The site on the insertion element IS150 protein InsJ-like helix-turn-helix domain-containing protein of Piscirickettsia salmonis poses a problem of mixed chemistry. Its helices expose aromatic and aliphatic side chains among charged ones, so a binder has to cover a long, greasy surface while accommodating its polar borders.

Target sequence: MSRQQYSSSKKFQIALEAIKGKETIAALSTKHGIAPTLISKWKKDLLERGCELFEKVYKTSDVRLEHERDQLFKKVGELSLEVDYLKKGFASI

Starting design, a helical minibinder of 94 residues: SDEDAQVAMDVIGFFIDQAIKGLKKLGNGPLAKEAIEVLSRIKKAMEKKLKAGASADEVKKAMREEYDKASDKVKKILKDVFDFFLEIIDDILN

Predicted complex (target, then binder):
């Protein structure tokens, strides 16, 4: 039974390497001598903390609403041009 | 330590860069532009203090000074992300 104690700095370093994905979990396990399940846990813990917070920034923020408003105005403009084109086509009949 | 400072810069810098990348995809609105500028200033303030060997409290103080300059709307948008950065600083340097 192993009692492994890793510094916070080491855990964050390896979790970040796993998130960047330039090496597989298996490769990182071999490189650092750490069980792949433990590396997967550190990656998951850091990613979940980060991604949930950034998702809130993008999905439910005023920034997201600003973006969605701009996309809606673009769509309205496109539809208005299509209606004008159809009206001109019918008038020529 | 120098190693801990580098890890903090790498981890927090990665998340700031990803946040900026995502905000740029949302267009050039004034809130997105301000949020990007604030994140950039936080990153620079953090890096300056970490490279100087500053304590966790000194690093966090410098980062908060830049965060506090943001508008009320951008502060609200970035609050949880900023708190996450402060937790990382504590976890790595304390």
């Amino acid at each position: 039974m192993s009692r492994q104690q890793y510094s916070s700095s080491k855990k964050f370093q390896i979790a970040l390497e796993a998130i960047k994905g330039k090496e597989t979990i298996a490769a990182l396990s071999t490189k650092h001598g750490i069980a792949p399940t433990l590396i997967s846990k550190w990656k998951k813990d850091l990613l979940e903390r980060g991604c949930e917070l950034f998702e809130k920034v993008y999905k439910t923020s005023d920034v997201r609403l600003e973006h969605e408003r701009d996309q809606l105005f673009k769509k309205v403009g496109e539809l208005s041009l299509e209606v004008d084109y159809l009206k001109k086509g019918f008038a020529s009949i | 330590s120098d190693e801990d400072a580098q890890v903090a810069m790498d981890v927090i810098g990665f998340f700031i860069d990803q946040a900026i990348k995502g905000l740029k995809k949302l267009g050039n609105g004034p809130l997105a532009k301000e949020a990007i500028e604030v994140l950039s200033r936080i990153k620079k303030a953090m890096e300056k203090k970490l490279k100087a060997g500053a304590s966790a409290d000194e690093v966090k103080k410098a980062m908060r000074e830049e965060y506090d300059k943001a508008s009320d709307k951008v502060k609200k948008i970035l609050k949880d992300v900023f708190d996450f950065f402060l937790e990382i600083i504590d976890d790595i340097l304390n």

Every complex described here is a computed model, and every outcome is a prediction drawn from such models rather than a measurement. Substitutions are always in the binder, and each round is compared with the baseline, the best design so far.

## Round 1: positions 14, 28 and 32

Phe14→Tyr, Asn28→Gln and Ala32→Leu together come out ahead in the prediction. On helix 2, Ala32 only grazes the target's Glu66, whereas leucine packs against the target's Val63 and makes a backbone hydrogen bond to Glu66. On helix 1, Tyr14 keeps target residues Leu16 and Ile19 but loses Lys20. Loop position 28 has no stable contact either way. Leucine's reach is a plausible cause, but its effect is not isolated. All three substitutions enter the baseline.

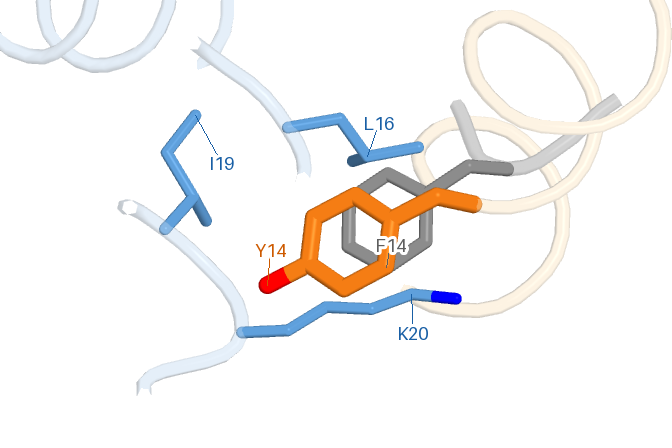
Phe14→Tyr beside Leu16, Ile19 and Lys20, with the old side chain gray, the new one orange and target residues blue. Each close-up shows one of several predicted models, with close polar atoms joined by dashes; the text follows the consensus of the predictions, so the two can differ.

## Round 2: position 92

Ile92→Asp is computed to be strongly unfavorable. Ile92, on helix 4, rests against the target's Ser9 and Phe12, while the variant cannot be placed reliably. Burying a carboxylate against an aromatic ring is probably costly. Isoleucine stays.

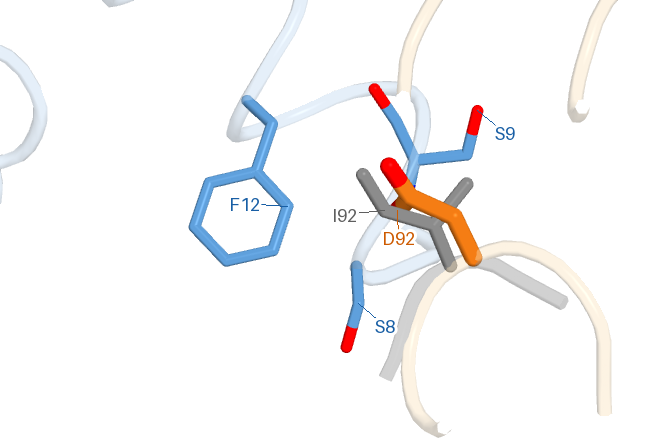
Ile92→Asp with target residues Ser8, Ser9 and Phe12.

## Round 3: position 77

Ile77→Ala underperforms in silico and is dropped. This helix 4 position trades the target's Val63 for Thr60, and binder Leu32 also loses Val63. Binder Leu78 and Val81 pick up the target's Val57, apparently too little to repay the lost hydrophobic cover.

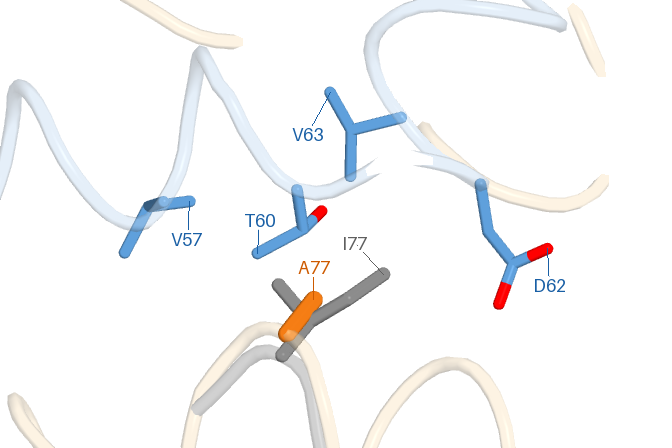
Ile77→Ala with target residues Val57, Thr60, Asp62 and Val63.

## Round 4: position 19

The predicted effect of Ala19→Tyr is positive. Alanine, on helix 1, touches only the target's Phe54. Tyrosine keeps that contact, lies against the target's Gly50 and hydrogen-bonds to its backbone. Glycine has no side chain, which likely leaves room for the ring and access for its hydroxyl. Elsewhere, binder Leu23, Leu31 and Phe84 gain target Phe54, Val63 and Leu46 respectively, while binder Val81 loses Phe54. Tyr19 joins the baseline.

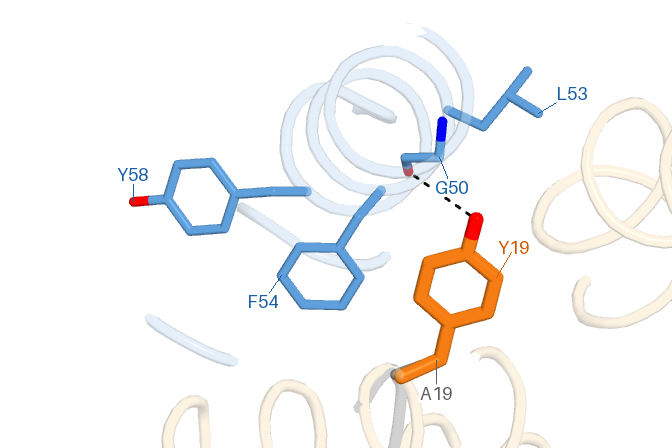
Ala19→Tyr with target residues Gly50, Leu53, Phe54 and Tyr58.

## Round 5: positions 23, 32 and 88

Leu23→His, Leu32→Pro and Ile88→Met come out far behind in the prediction, and none is kept. The original residues cover the target's Phe54, Val63 and Phe12 respectively, and the variant has no dependable binding geometry. Proline may distort helix 2 and histidine may be too polar, but the causes cannot be separated.

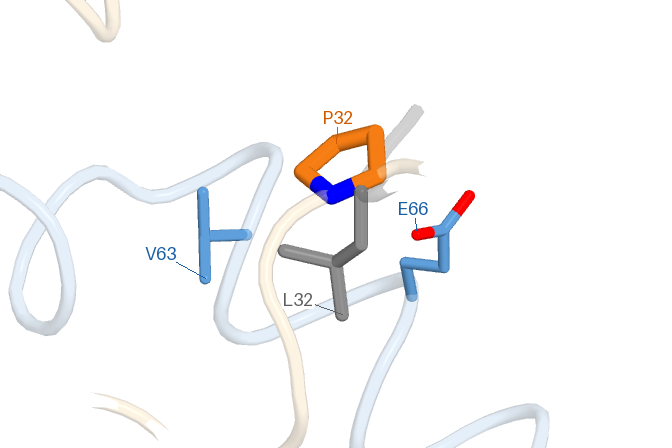
Leu32→Pro, overlaid on the baseline pose, with target residues Val63 and Glu66.

## Round 6: position 84

Phe84→Ala is computed to be roughly neutral, so the baseline stands. From helix 4, phenylalanine spans the target's Leu46, Arg49, Gly50 and Leu53. Alanine reaches only Leu53, and binder Asp91 loses the target's Phe12. The contacts do not explain why this costs so little.

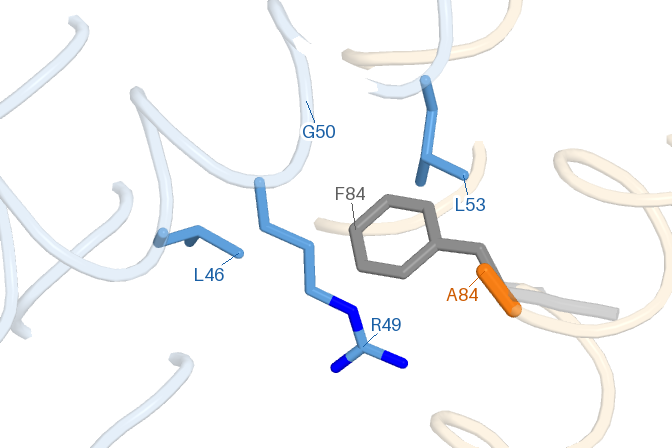
Phe84→Ala with target residues Leu46, Arg49, Gly50 and Leu53.

## Round 7: position 84

Phe84→Trp outperforms the baseline in silico and is carried forward. Tryptophan meets the same target residues as phenylalanine, and binder Asp91 again loses Phe12. The broader indole may cover this patch more snugly, although alanine's neutral result argues against a simple size trend.

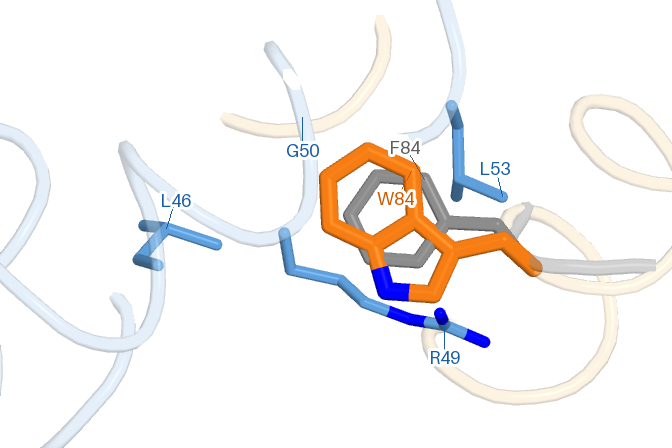
Phe84→Trp with target residues Leu46, Arg49, Gly50 and Leu53.

## Round 8: position 32

Leu32→Tyr comes out about level in the prediction. Tyrosine still packs against the target's Val63 and Glu66, adds His67, and exchanges the hydrogen bond to Glu66 for bonds to the Val63 and His67 backbones. The added contact brings no evident gain, and leucine stays.

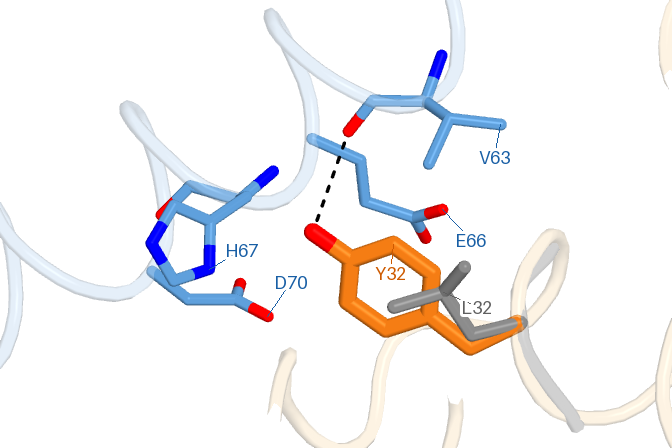
Leu32→Tyr with target residues Val63, Glu66, His67 and Asp70.

## Round 9: position 26

Leu26→Val has little predicted effect and is not adopted. On helix 1, valine preserves the packing against the target's Tyr58 and the backbone hydrogen bond to His67, which it now also leans on. Either aliphatic side chain seems adequate.

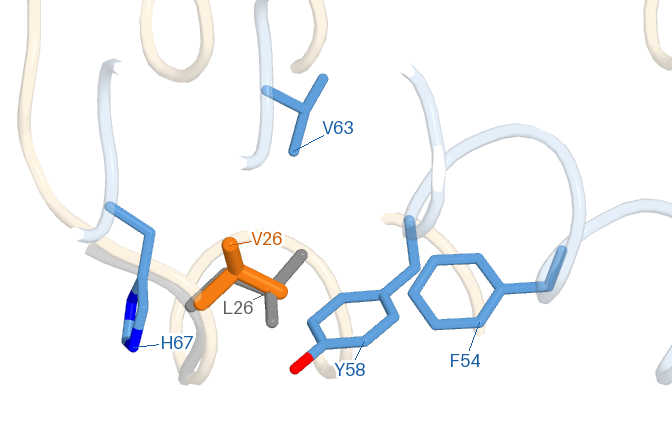
Leu26→Val with target residues Phe54, Tyr58, Val63 and His67.

## Round 10: position 28

Gln28→Asn, a reversion, performs much like the baseline in silico. Both amides merely brush the target's Asp70, so their length probably matters little. Binder Ile77 gains the target's Thr60 without apparent benefit. Gln28 remains.

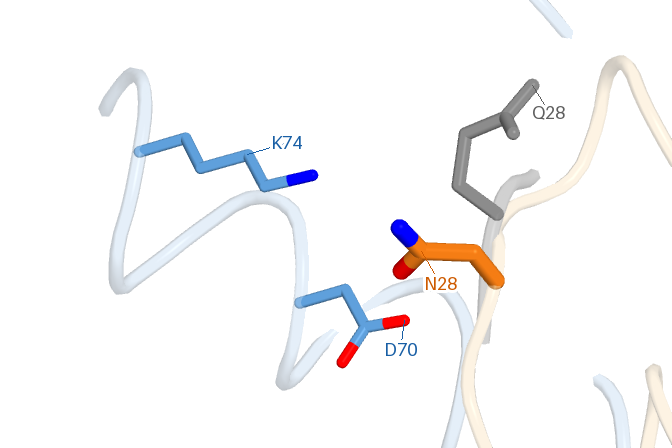
Gln28→Asn with target residues Asp70 and Lys74.

## Round 11: positions 15, 32 and 92

For Phe15→Ile, Leu32→Asn and Ile92→Phe, the predicted effect is strongly negative. In the baseline, Phe15 on helix 1 covers the target's Leu46 and Gly50, while Leu32 and Ile92 hold opposite ends of the site. The variant yields no trustworthy complex, so lost packing at 15 or 32 and crowding at 92 are only possibilities. All are discarded.

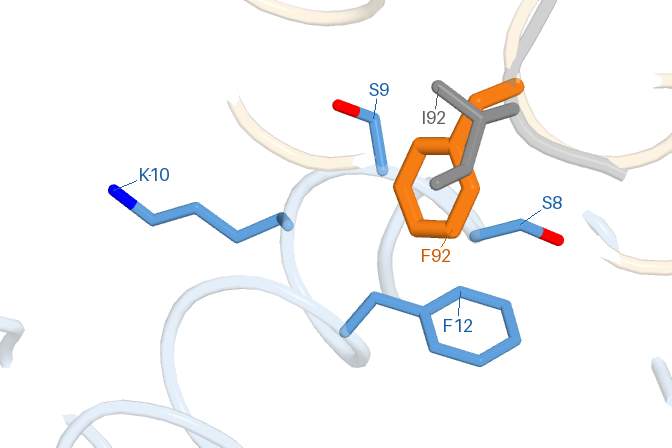
Ile92→Phe, overlaid on the baseline pose, with target residues Ser8, Ser9, Lys10 and Phe12.

## Round 12: positions 31, 77 and 88

Leu31→Ile, Ile77→Leu and Ile88→Glu underperform severely in silico and are dropped. Beforehand, Leu31 meets the target's Asp62, Val63 and Glu66, Ile77 its Val57 and Val63, and Ile88 its Phe12. Afterward, the binder's placement is uncertain. A charge beside Phe12 is the likeliest cause, echoing round 2, though the two shape changes may contribute.

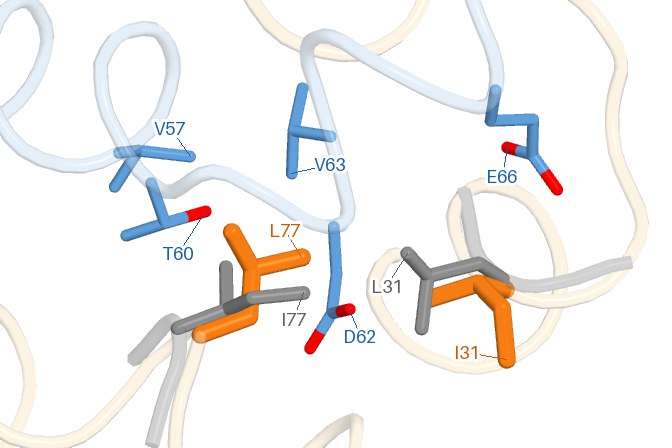
Ile77→Leu and Leu31→Ile, overlaid on the baseline pose, with target residues Val57, Asp62, Val63 and Glu66.

## Round 13: position 31

Leu31→Arg is computed to make little difference. Arginine gives up leucine's contacts without forming lasting ones of its own, and binder Lys73 loses the target's Asp62. This helix 2 position therefore appears to contribute little. Leucine is retained.

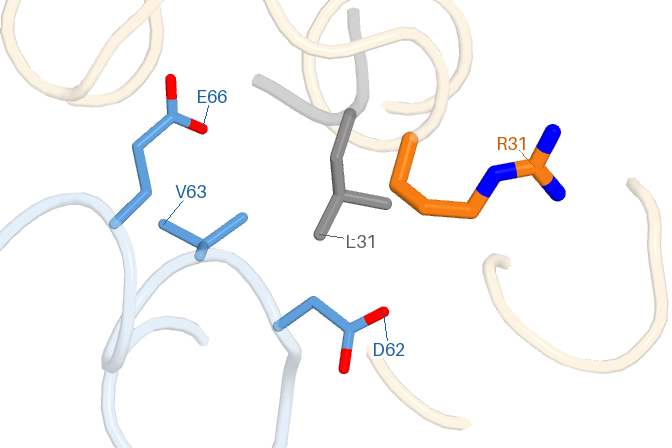
Leu31→Arg with target residues Asp62, Val63 and Glu66.

## Round 14: positions 29, 32 and 81

Gly29→Ala, Leu32→Val and Val81→Gln come out behind in the prediction, leaving the baseline unchanged. Loop position 29 loses its faint contacts, and Val32 no longer holds the target's Val63 or Glu66. Gln81, on helix 4, still meets the target's Leu53, but with a polar side chain. Binder Leu23 also leaves the target's Phe54, and binder Leu31 loses its hydrogen bond to Glu66. Poorer hydrophobic packing is a reasonable explanation, though no single substitution can be blamed.

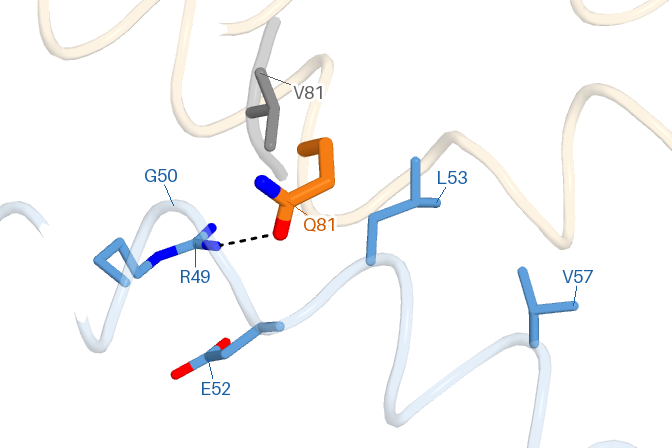
Val81→Gln with target residues Arg49, Gly50, Glu52, Leu53 and Val57.

## Round 15: position 19

Tyr19→Lys is computed to be highly unfavorable. Lysine lies along the target's Phe54 and Val57, abandoning both the packing and the hydrogen bond at Gly50, and binder Leu23 loses Phe54. Alanine also lacks the Gly50 contacts, but lysine probably adds the cost of a charge in nonpolar surroundings. Tyrosine stays.

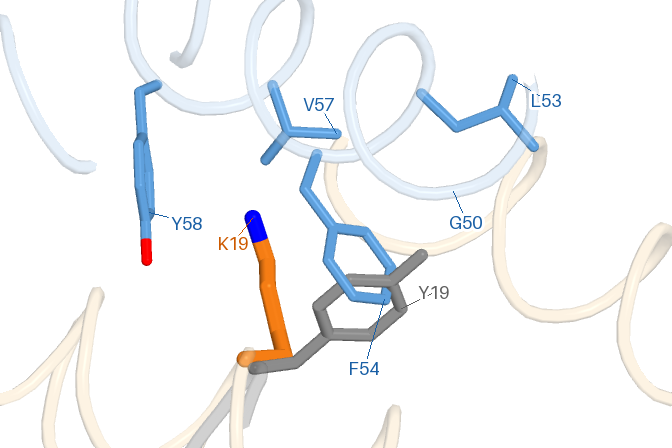
Tyr19→Lys with target residues Gly50, Leu53, Phe54, Val57 and Tyr58.

## Round 16: positions 7, 11 and 31

Val7→Tyr, Val11→Ser and Leu31→Phe have a large negative predicted effect and are not kept. On helix 1, Tyr7 retains the target's Phe12 and Gln13, while Ser11 keeps Phe12 but loses Leu16. Phe31 only skims the target's Thr60. Among other shifts, binder Asp4 loses its hydrogen bond to target Ser9, binder Phe15 trades target Gly50 for Phe12, and binder Leu23 loses target Phe54. This suggests that the combination displaces helix 1.

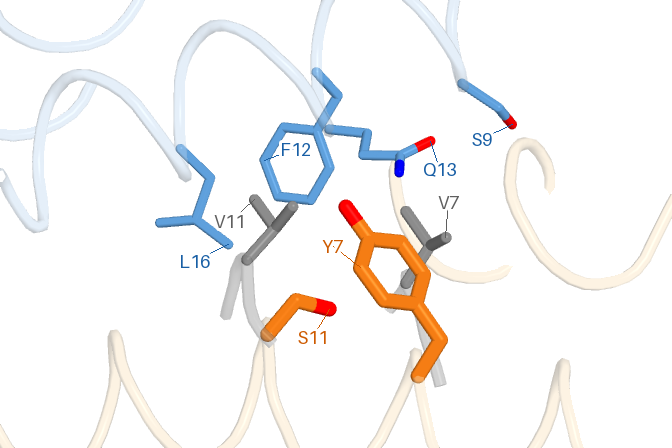
Val7→Tyr and Val11→Ser with target residues Ser9, Phe12, Gln13 and Leu16.

## The resulting design

The best design carries Phe14→Tyr, Ala19→Tyr, Asn28→Gln, Ala32→Leu and Phe84→Trp. It comes out far ahead of the start in the prediction, with a confidently modelled interface.

Final sequence: SDEDAQVAMDVIGYFIDQYIKGLKKLGQGPLLKEAIEVLSRIKKAMEKKLKAGASADEVKKAMREEYDKASDKVKKILKDVFDWFLEIIDDILN

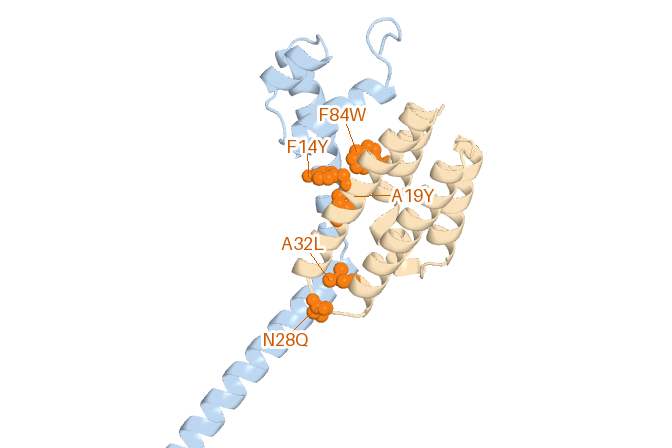
The final complex, with the target pale blue, the binder pale orange and side chains that differ from the start as orange spheres.

## What the target wants

The predictions favor aromatic residues around the target's Gly50: tyrosine at binder position 19, bonding to the backbone and packing against Phe54, and tryptophan at 84, lying between Leu46 and Leu53. They also favor isoleucine at 92 against the target's Phe12, and at 77 against its Val57 and Val63. Binder Val11, Phe15, Leu23, Leu32, Val81 and Ile88 extend the hydrophobic face, although their support comes from combined substitutions. Positions 26, 28 and 31 tolerate the single changes tried, and 32 accepts tyrosine.

The models argue against lysine at 19, a side chain as small as alanine at 77, and an acidic residue facing the target's Phe12, clearly at 92 and probably at 88.